The target is the protein component of ribonuclease P from Buchnera aphidicola.

Target sequence: MNKNYFFSKKLRLLNYVDINKVYKNHSFFRIKAFQMIILSRLSYLEYPRLCINISKKYIKLSCDRNRIKRLVRESFRKLQYDLIKMDYIILFTSNISNISNIILNRNLGNLWNYYVFPNY

Starting antibody Fv, each chain numbered sequentially: VH: QVQLQQSAAELARPGASVKMSCKASGYTFTKYWIHWVKQRPGQGLEWIGYIAPQFGYTEYNQNFKDKTTLTADKSSSTAYMQLNSLTSEDSAVYYCARPEKGSGLAYWGQGTLVTVSA VL: DIVLTQSPASLAVSLGQRATISCRASESLYRRGREYLNWFQQTPGQPPKLLIYGASNLASGVPARFSGSGSGTDFSLNIHPMEEDDTAMYFCQQTKSRPLTFGGGTKLEIK

All structures and binding effects described here are computed predictions rather than measurements.

The first mutant carries light p.Thr95Glu, and its predicted binding is stronger. In CDR-L3, threonine only grazes target Phe117 and Pro118, whereas glutamate lies against target Tyr120 and hydrogen-bonds to it. The longer side chain plausibly helps by reaching the target's terminal residue, although several heavy-chain contacts also shift. This mutant becomes the current lead.

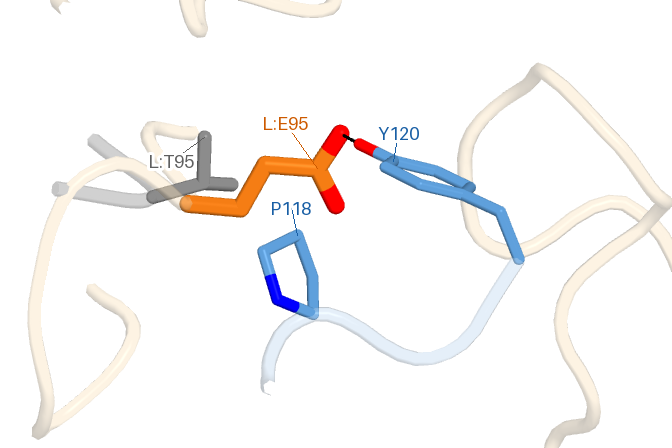
Light p.Thr95Glu near target Pro118 and Tyr120, with the old side chain gray, the new one orange and target residues blue. Only one of the repeated predictions is pictured each time, with dashes for its possible hydrogen bonds; some don't hold up in repeat predictions, and the text doesn't count them.

Combining heavy p.Phe55Lys with light p.Arg98Thr makes the antibody far less likely to bind, by the model. No reliable complex emerges. In the current lead, heavy Phe55 in CDR-H2 sits among target Phe29, Leu42, Met86, Tyr114 and Tyr115, a largely hydrophobic patch that probably suits lysine poorly. Light Arg98 contacts target Asp82, Phe117 and the Tyr81 backbone, a span difficult for threonine. Either edit could be responsible, and neither is kept.

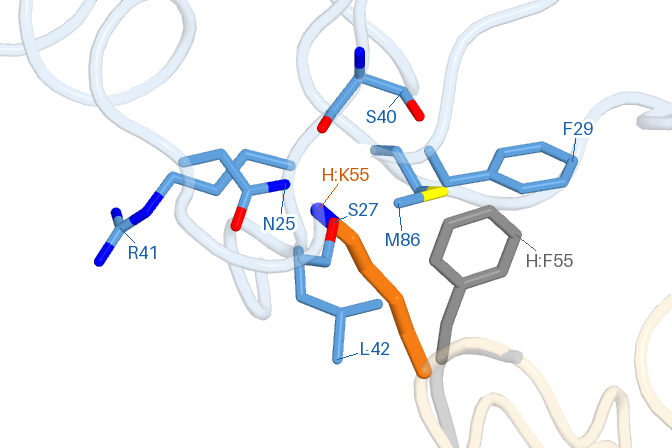
Heavy p.Phe55Lys laid onto the earlier pose, near target residues including Phe29, Leu42 and Met86.

With heavy p.Lys31Asp, p.Lys101Pro, p.Ser103Val and p.Ala106Asp together, computed binding goes down sharply. The model cannot place this mutant with confidence. Of the four original residues, only Lys101 in CDR-H3 rests firmly on the target, at Tyr120; the others make marginal contact or none. The set is discarded without revealing which edit does the damage.

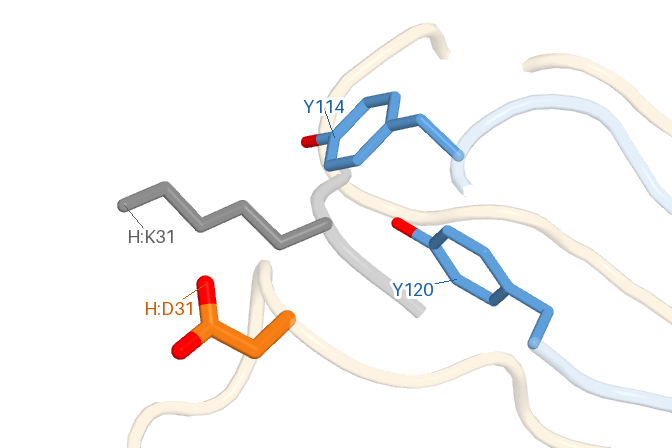
Heavy p.Lys31Asp with target Tyr114 and Tyr120.

Heavy p.Lys101Pro alone gives a much poorer predicted binder. Again there is no dependable pose, so this edit could account for the preceding result by itself. Proline removes the long side chain that lies against target Tyr120 and restricts the backbone, possibly distorting CDR-H3. Lysine stays.

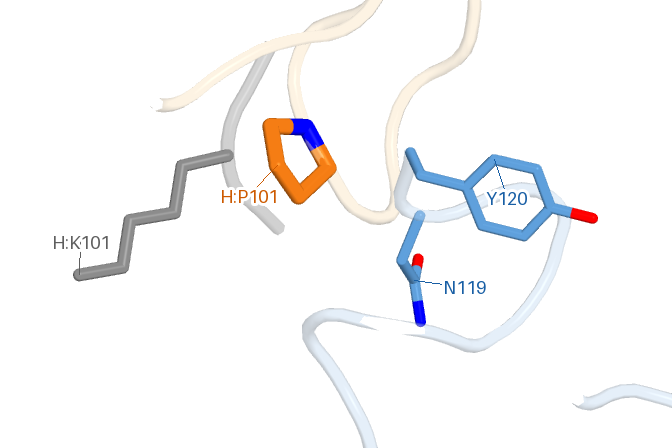
Heavy p.Lys101Pro beside target Asn119 and Tyr120.

Heavy p.Ser103Val, also taken singly, leaves predicted binding essentially unchanged. Both side chains merely brush target Tyr120, suggesting a peripheral position. The hydrogen bond from light Glu95 to that tyrosine disappears without evident cost, so this bond may not be the whole benefit of the glutamate. The current lead is retained.

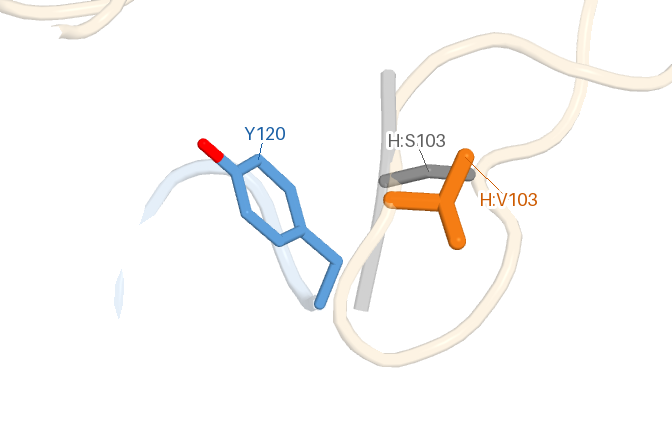
Heavy p.Ser103Val next to target Tyr120.

The mutant bearing heavy p.Ala106Tyr and light p.Arg31Lys outperforms the current lead in silico. Heavy position 106 makes no lasting target contact with either residue, and lysine in CDR-L1 preserves arginine's salt bridge to target Asp82. Heavy Phe55 gains contact with target Ile84, but the contacts neither clearly explain the improvement nor assign it to one edit. Both are carried forward.

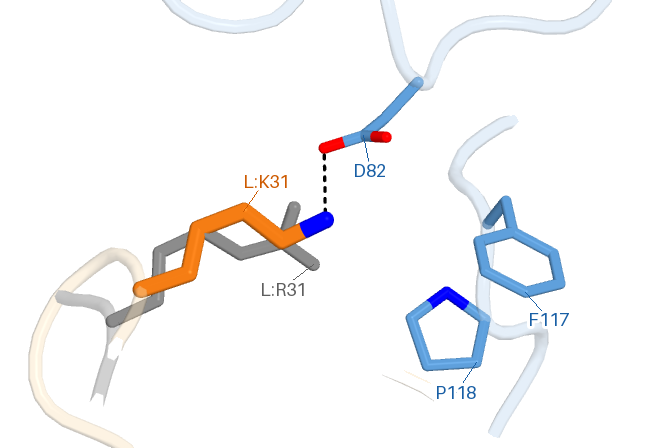
Light p.Arg31Lys with target Asp82, Phe117 and Pro118.

Predicted binding is much weaker when heavy p.Gln54Glu and p.Ser103Pro accompany light p.Lys31Arg and p.Tyr36Phe. Heavy position 54 loses its hold on target Phe29, and light position 36 leaves target Pro118, only skimming Tyr120. The new proline does meet target Tyr120, and the Asp82 salt bridge survives, but heavy Trp33 parts from target Asn119. These scattered losses may add up; all four edits are dropped.

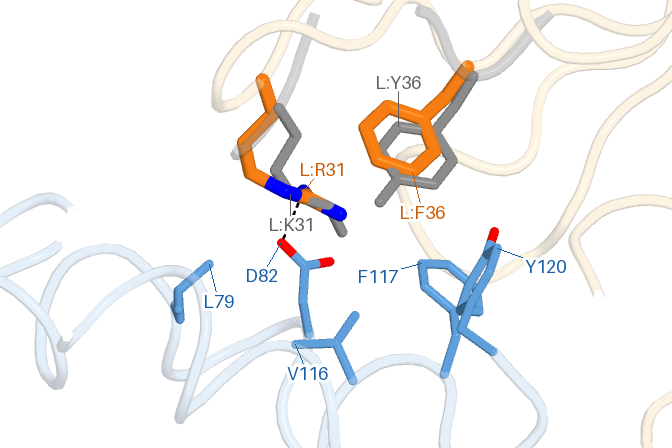
Light p.Lys31Arg and p.Tyr36Phe, with the old binder laid onto the new pose, near target Leu79, Asp82, Phe117 and Tyr120.

Next come heavy p.Trp33Phe, p.Glu59Met and p.Gly104Ala with light p.Arg98Tyr, and the mutant is far less likely to bind, by the model. Its position on the target is uncertain. The edits shrink a CDR-H1 ring that covers target Ile84, Tyr115, Val116, Phe117 and Asn119, remove the charge paired with target Lys85, and replace the arginine bonded to the target Tyr81 backbone. With so much altered, no single cause can be identified, and the current lead stands.

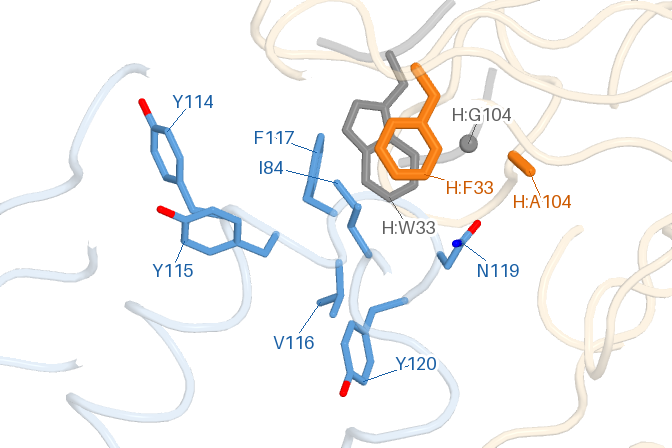
Heavy p.Trp33Phe and p.Gly104Ala near target Ile84, Tyr115, Phe117, Asn119 and Tyr120.

After light p.Gly33Asp, computed binding holds about level. Neither residue at this CDR-L1 position engages the target steadily, which probably explains the tolerance. Neighboring light Arg32 gains a hydrogen bond to the target Phe117 backbone, to no clear advantage, and the edit is not adopted.

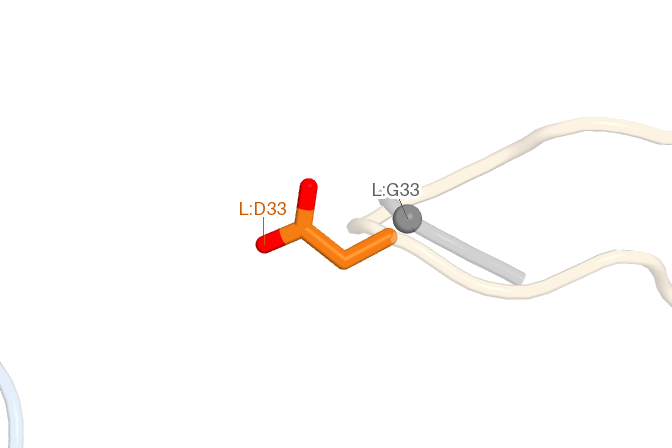
Light p.Gly33Asp, with no target residue close enough to be drawn.

Pairing heavy p.Tyr57Val with light p.Lys31Ser sends computed binding steeply down. No trustworthy pose is found. Heavy Tyr57 in CDR-H2 ordinarily lies across target Leu42, Ile84 and Lys85 and hydrogen-bonds to the Lys85 backbone. Valine lacks its reach and hydroxyl, while serine cannot form a salt bridge with target Asp82. Either loss might matter, and both edits are set aside.

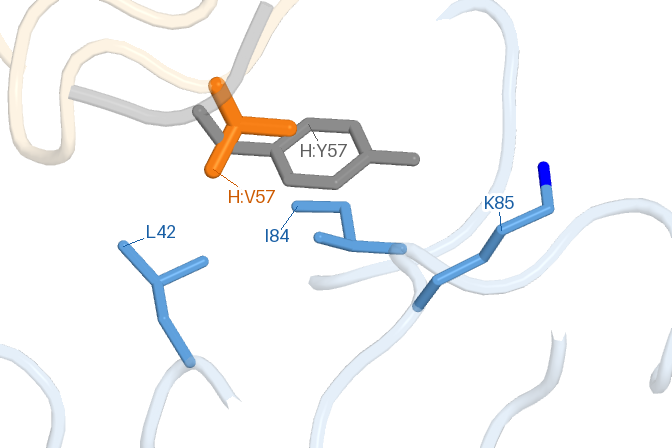
Heavy p.Tyr57Val beside target Leu42, Ile84 and Lys85.

The single edit heavy p.Trp33Tyr makes predicted binding much weaker. Tyrosine keeps contact with target Ile84 and Asn119 but gives up Tyr115, Val116 and Phe117, along with the backbone hydrogen bond to Asn119. Aromatic character alone seems insufficient: tryptophan's broad double ring apparently covers a surface that a single ring cannot. Tryptophan remains.

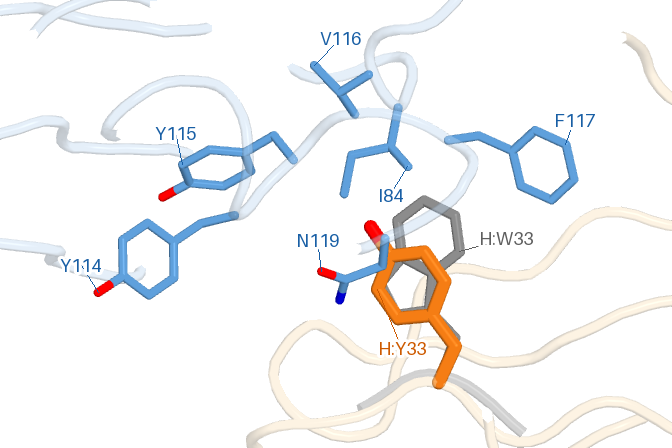
Heavy p.Trp33Tyr among target Ile84, Tyr115, Val116, Phe117 and Asn119.

Heavy p.Tyr32Phe and p.Gln54Arg, joined by light p.Arg98Lys and p.Leu100Met, yield a better predicted binder. Heavy Phe32 now settles against target Tyr120. Heavy Arg54 trades contact with target Phe29 for Phe28 and Ile31, and hydrogen-bonds to the backbones of Phe28 and Arg30, a role suited to its long, donor-rich side chain. Both light-chain positions keep touching target Phe117, though Lys98 loses the Tyr81 backbone bond and sits near the like charge of target Lys85. The gains presumably outweigh the losses, but no edit is isolated. All four enter the current lead.

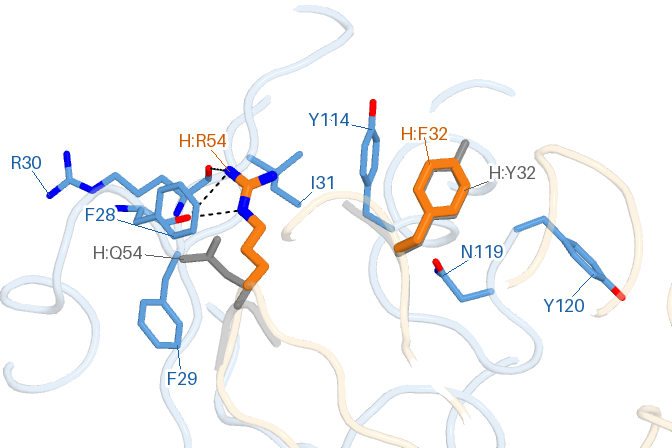
Heavy p.Gln54Arg and p.Tyr32Phe with target residues including Phe28, Arg30, Ile31 and Tyr120.

Heavy p.Tyr50Gly underperforms badly in silico. The CDR-H2 tyrosine bridges target Ile84 and Phe117, and glycine reaches neither. Heavy His35 and Trp47 pick up contact with target Phe117, but heavy Trp33 loses target Tyr115 and Val116. The ring therefore appears both to fill space and to support its neighbors, and it is retained.

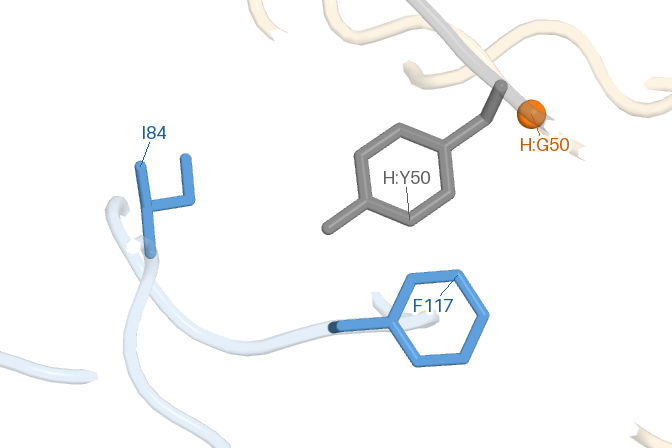
Heavy p.Tyr50Gly near target Ile84 and Phe117.

A mutant with heavy p.Ser103Val and light p.Lys31Arg, p.Glu95Thr and p.Lys98Tyr is a far poorer predicted binder. Returning to threonine at light position 95 forfeits the contacts with target Pro118 and Tyr120, and heavy Phe32 also leaves Tyr120. Light Arg31 still pairs with target Asp82, and light Tyr98 still meets target Phe117. A looser grip on the target's tail fits the first mutant's result, but the other edits may contribute. None is kept.

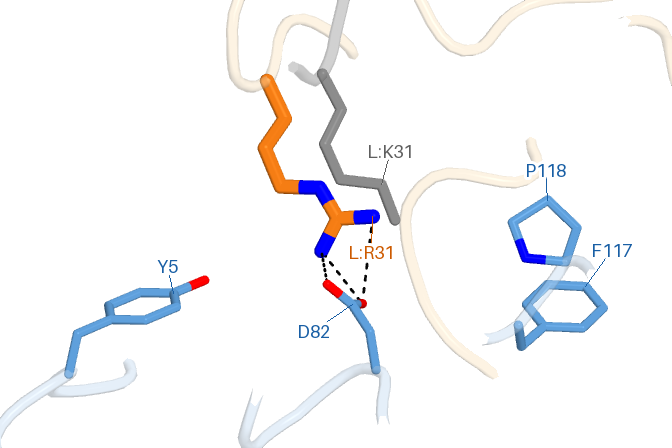
Light p.Lys31Arg with target Tyr5, Asp82, Phe117 and Pro118.

With light p.Arg32Tyr, computed binding goes down a long way. Tyrosine maintains contact with target Leu79 and hydrogen-bonds to target Asp82 and the Lys78 backbone, but cannot reproduce arginine's salt bridge to Asp82. Heavy Phe32 and light Arg34 also lose interactions with target Tyr120. The new neutral bonds seem not to compensate, so arginine stays.

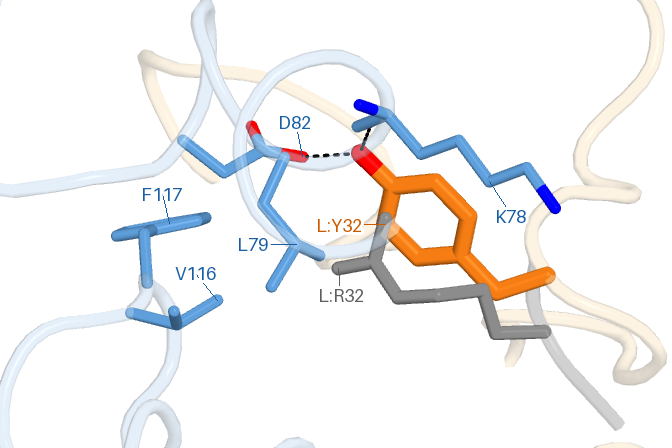
Light p.Arg32Tyr near target Lys78, Leu79 and Asp82.

For light p.Lys98Tyr alone, predicted binding is weaker. Tyrosine removes the like-charge pairing with target Lys85 and still touches target Phe117, so the local contacts do not explain the decline. Farther away, heavy Arg54 loses its bond to the target Phe28 backbone, perhaps reflecting a shifted fit. The edit is not adopted.

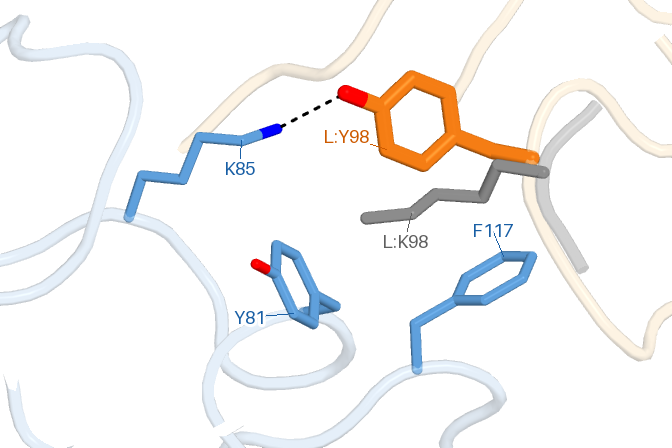
Light p.Lys98Tyr beside target Tyr81, Lys85 and Phe117.

The best design overall is thus the current lead, a much better predicted binder than the starting antibody, with a confidently modelled interface. It carries heavy p.Tyr32Phe, p.Gln54Arg and p.Ala106Tyr, and light p.Arg31Lys, p.Thr95Glu, p.Arg98Lys and p.Leu100Met.

Final sequence: VH: QVQLQQSAAELARPGASVKMSCKASGYTFTKFWIHWVKQRPGQGLEWIGYIAPRFGYTEYNQNFKDKTTLTADKSSSTAYMQLNSLTSEDSAVYYCARPEKGSGLYYWGQGTLVTVSA VL: DIVLTQSPASLAVSLGQRATISCRASESLYKRGREYLNWFQQTPGQPPKLLIYGASNLASGVPARFSGSGSGTDFSLNIHPMEEDDTAMYFCQQEKSKPMTFGGGTKLEIK

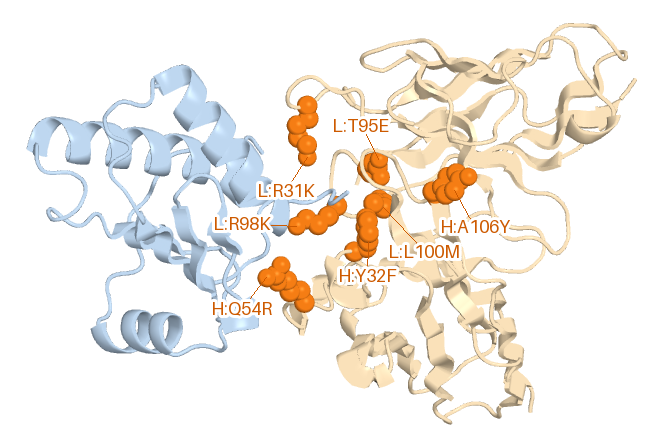
The final complex, with the target pale blue, the antibody pale orange and side chains that differ from the start as orange spheres.

The predictions favor large aromatic side chains over the target surface around Ile84, Tyr115 and Phe117. Heavy Trp33 and Tyr50 have the clearest support; Phe55 and Tyr57 extend the coverage, though they were replaced only alongside other edits. The target's Pro118 and Tyr120 are best served by light Glu95, with heavy Phe32 and light Arg34 and Tyr36 also in contact.

Around this core, the favored design sets positive charges at light positions 31 and 32 against target Asp82, heavy Glu59 against target Lys85, and heavy Arg54 along the target backbone at Phe28 and Arg30. The predictions argue against smaller side chains at heavy positions 33 and 50, proline at heavy 101, and tyrosine at light 32 or 98, even where it adds hydrogen bonds or relieves an apparent charge conflict.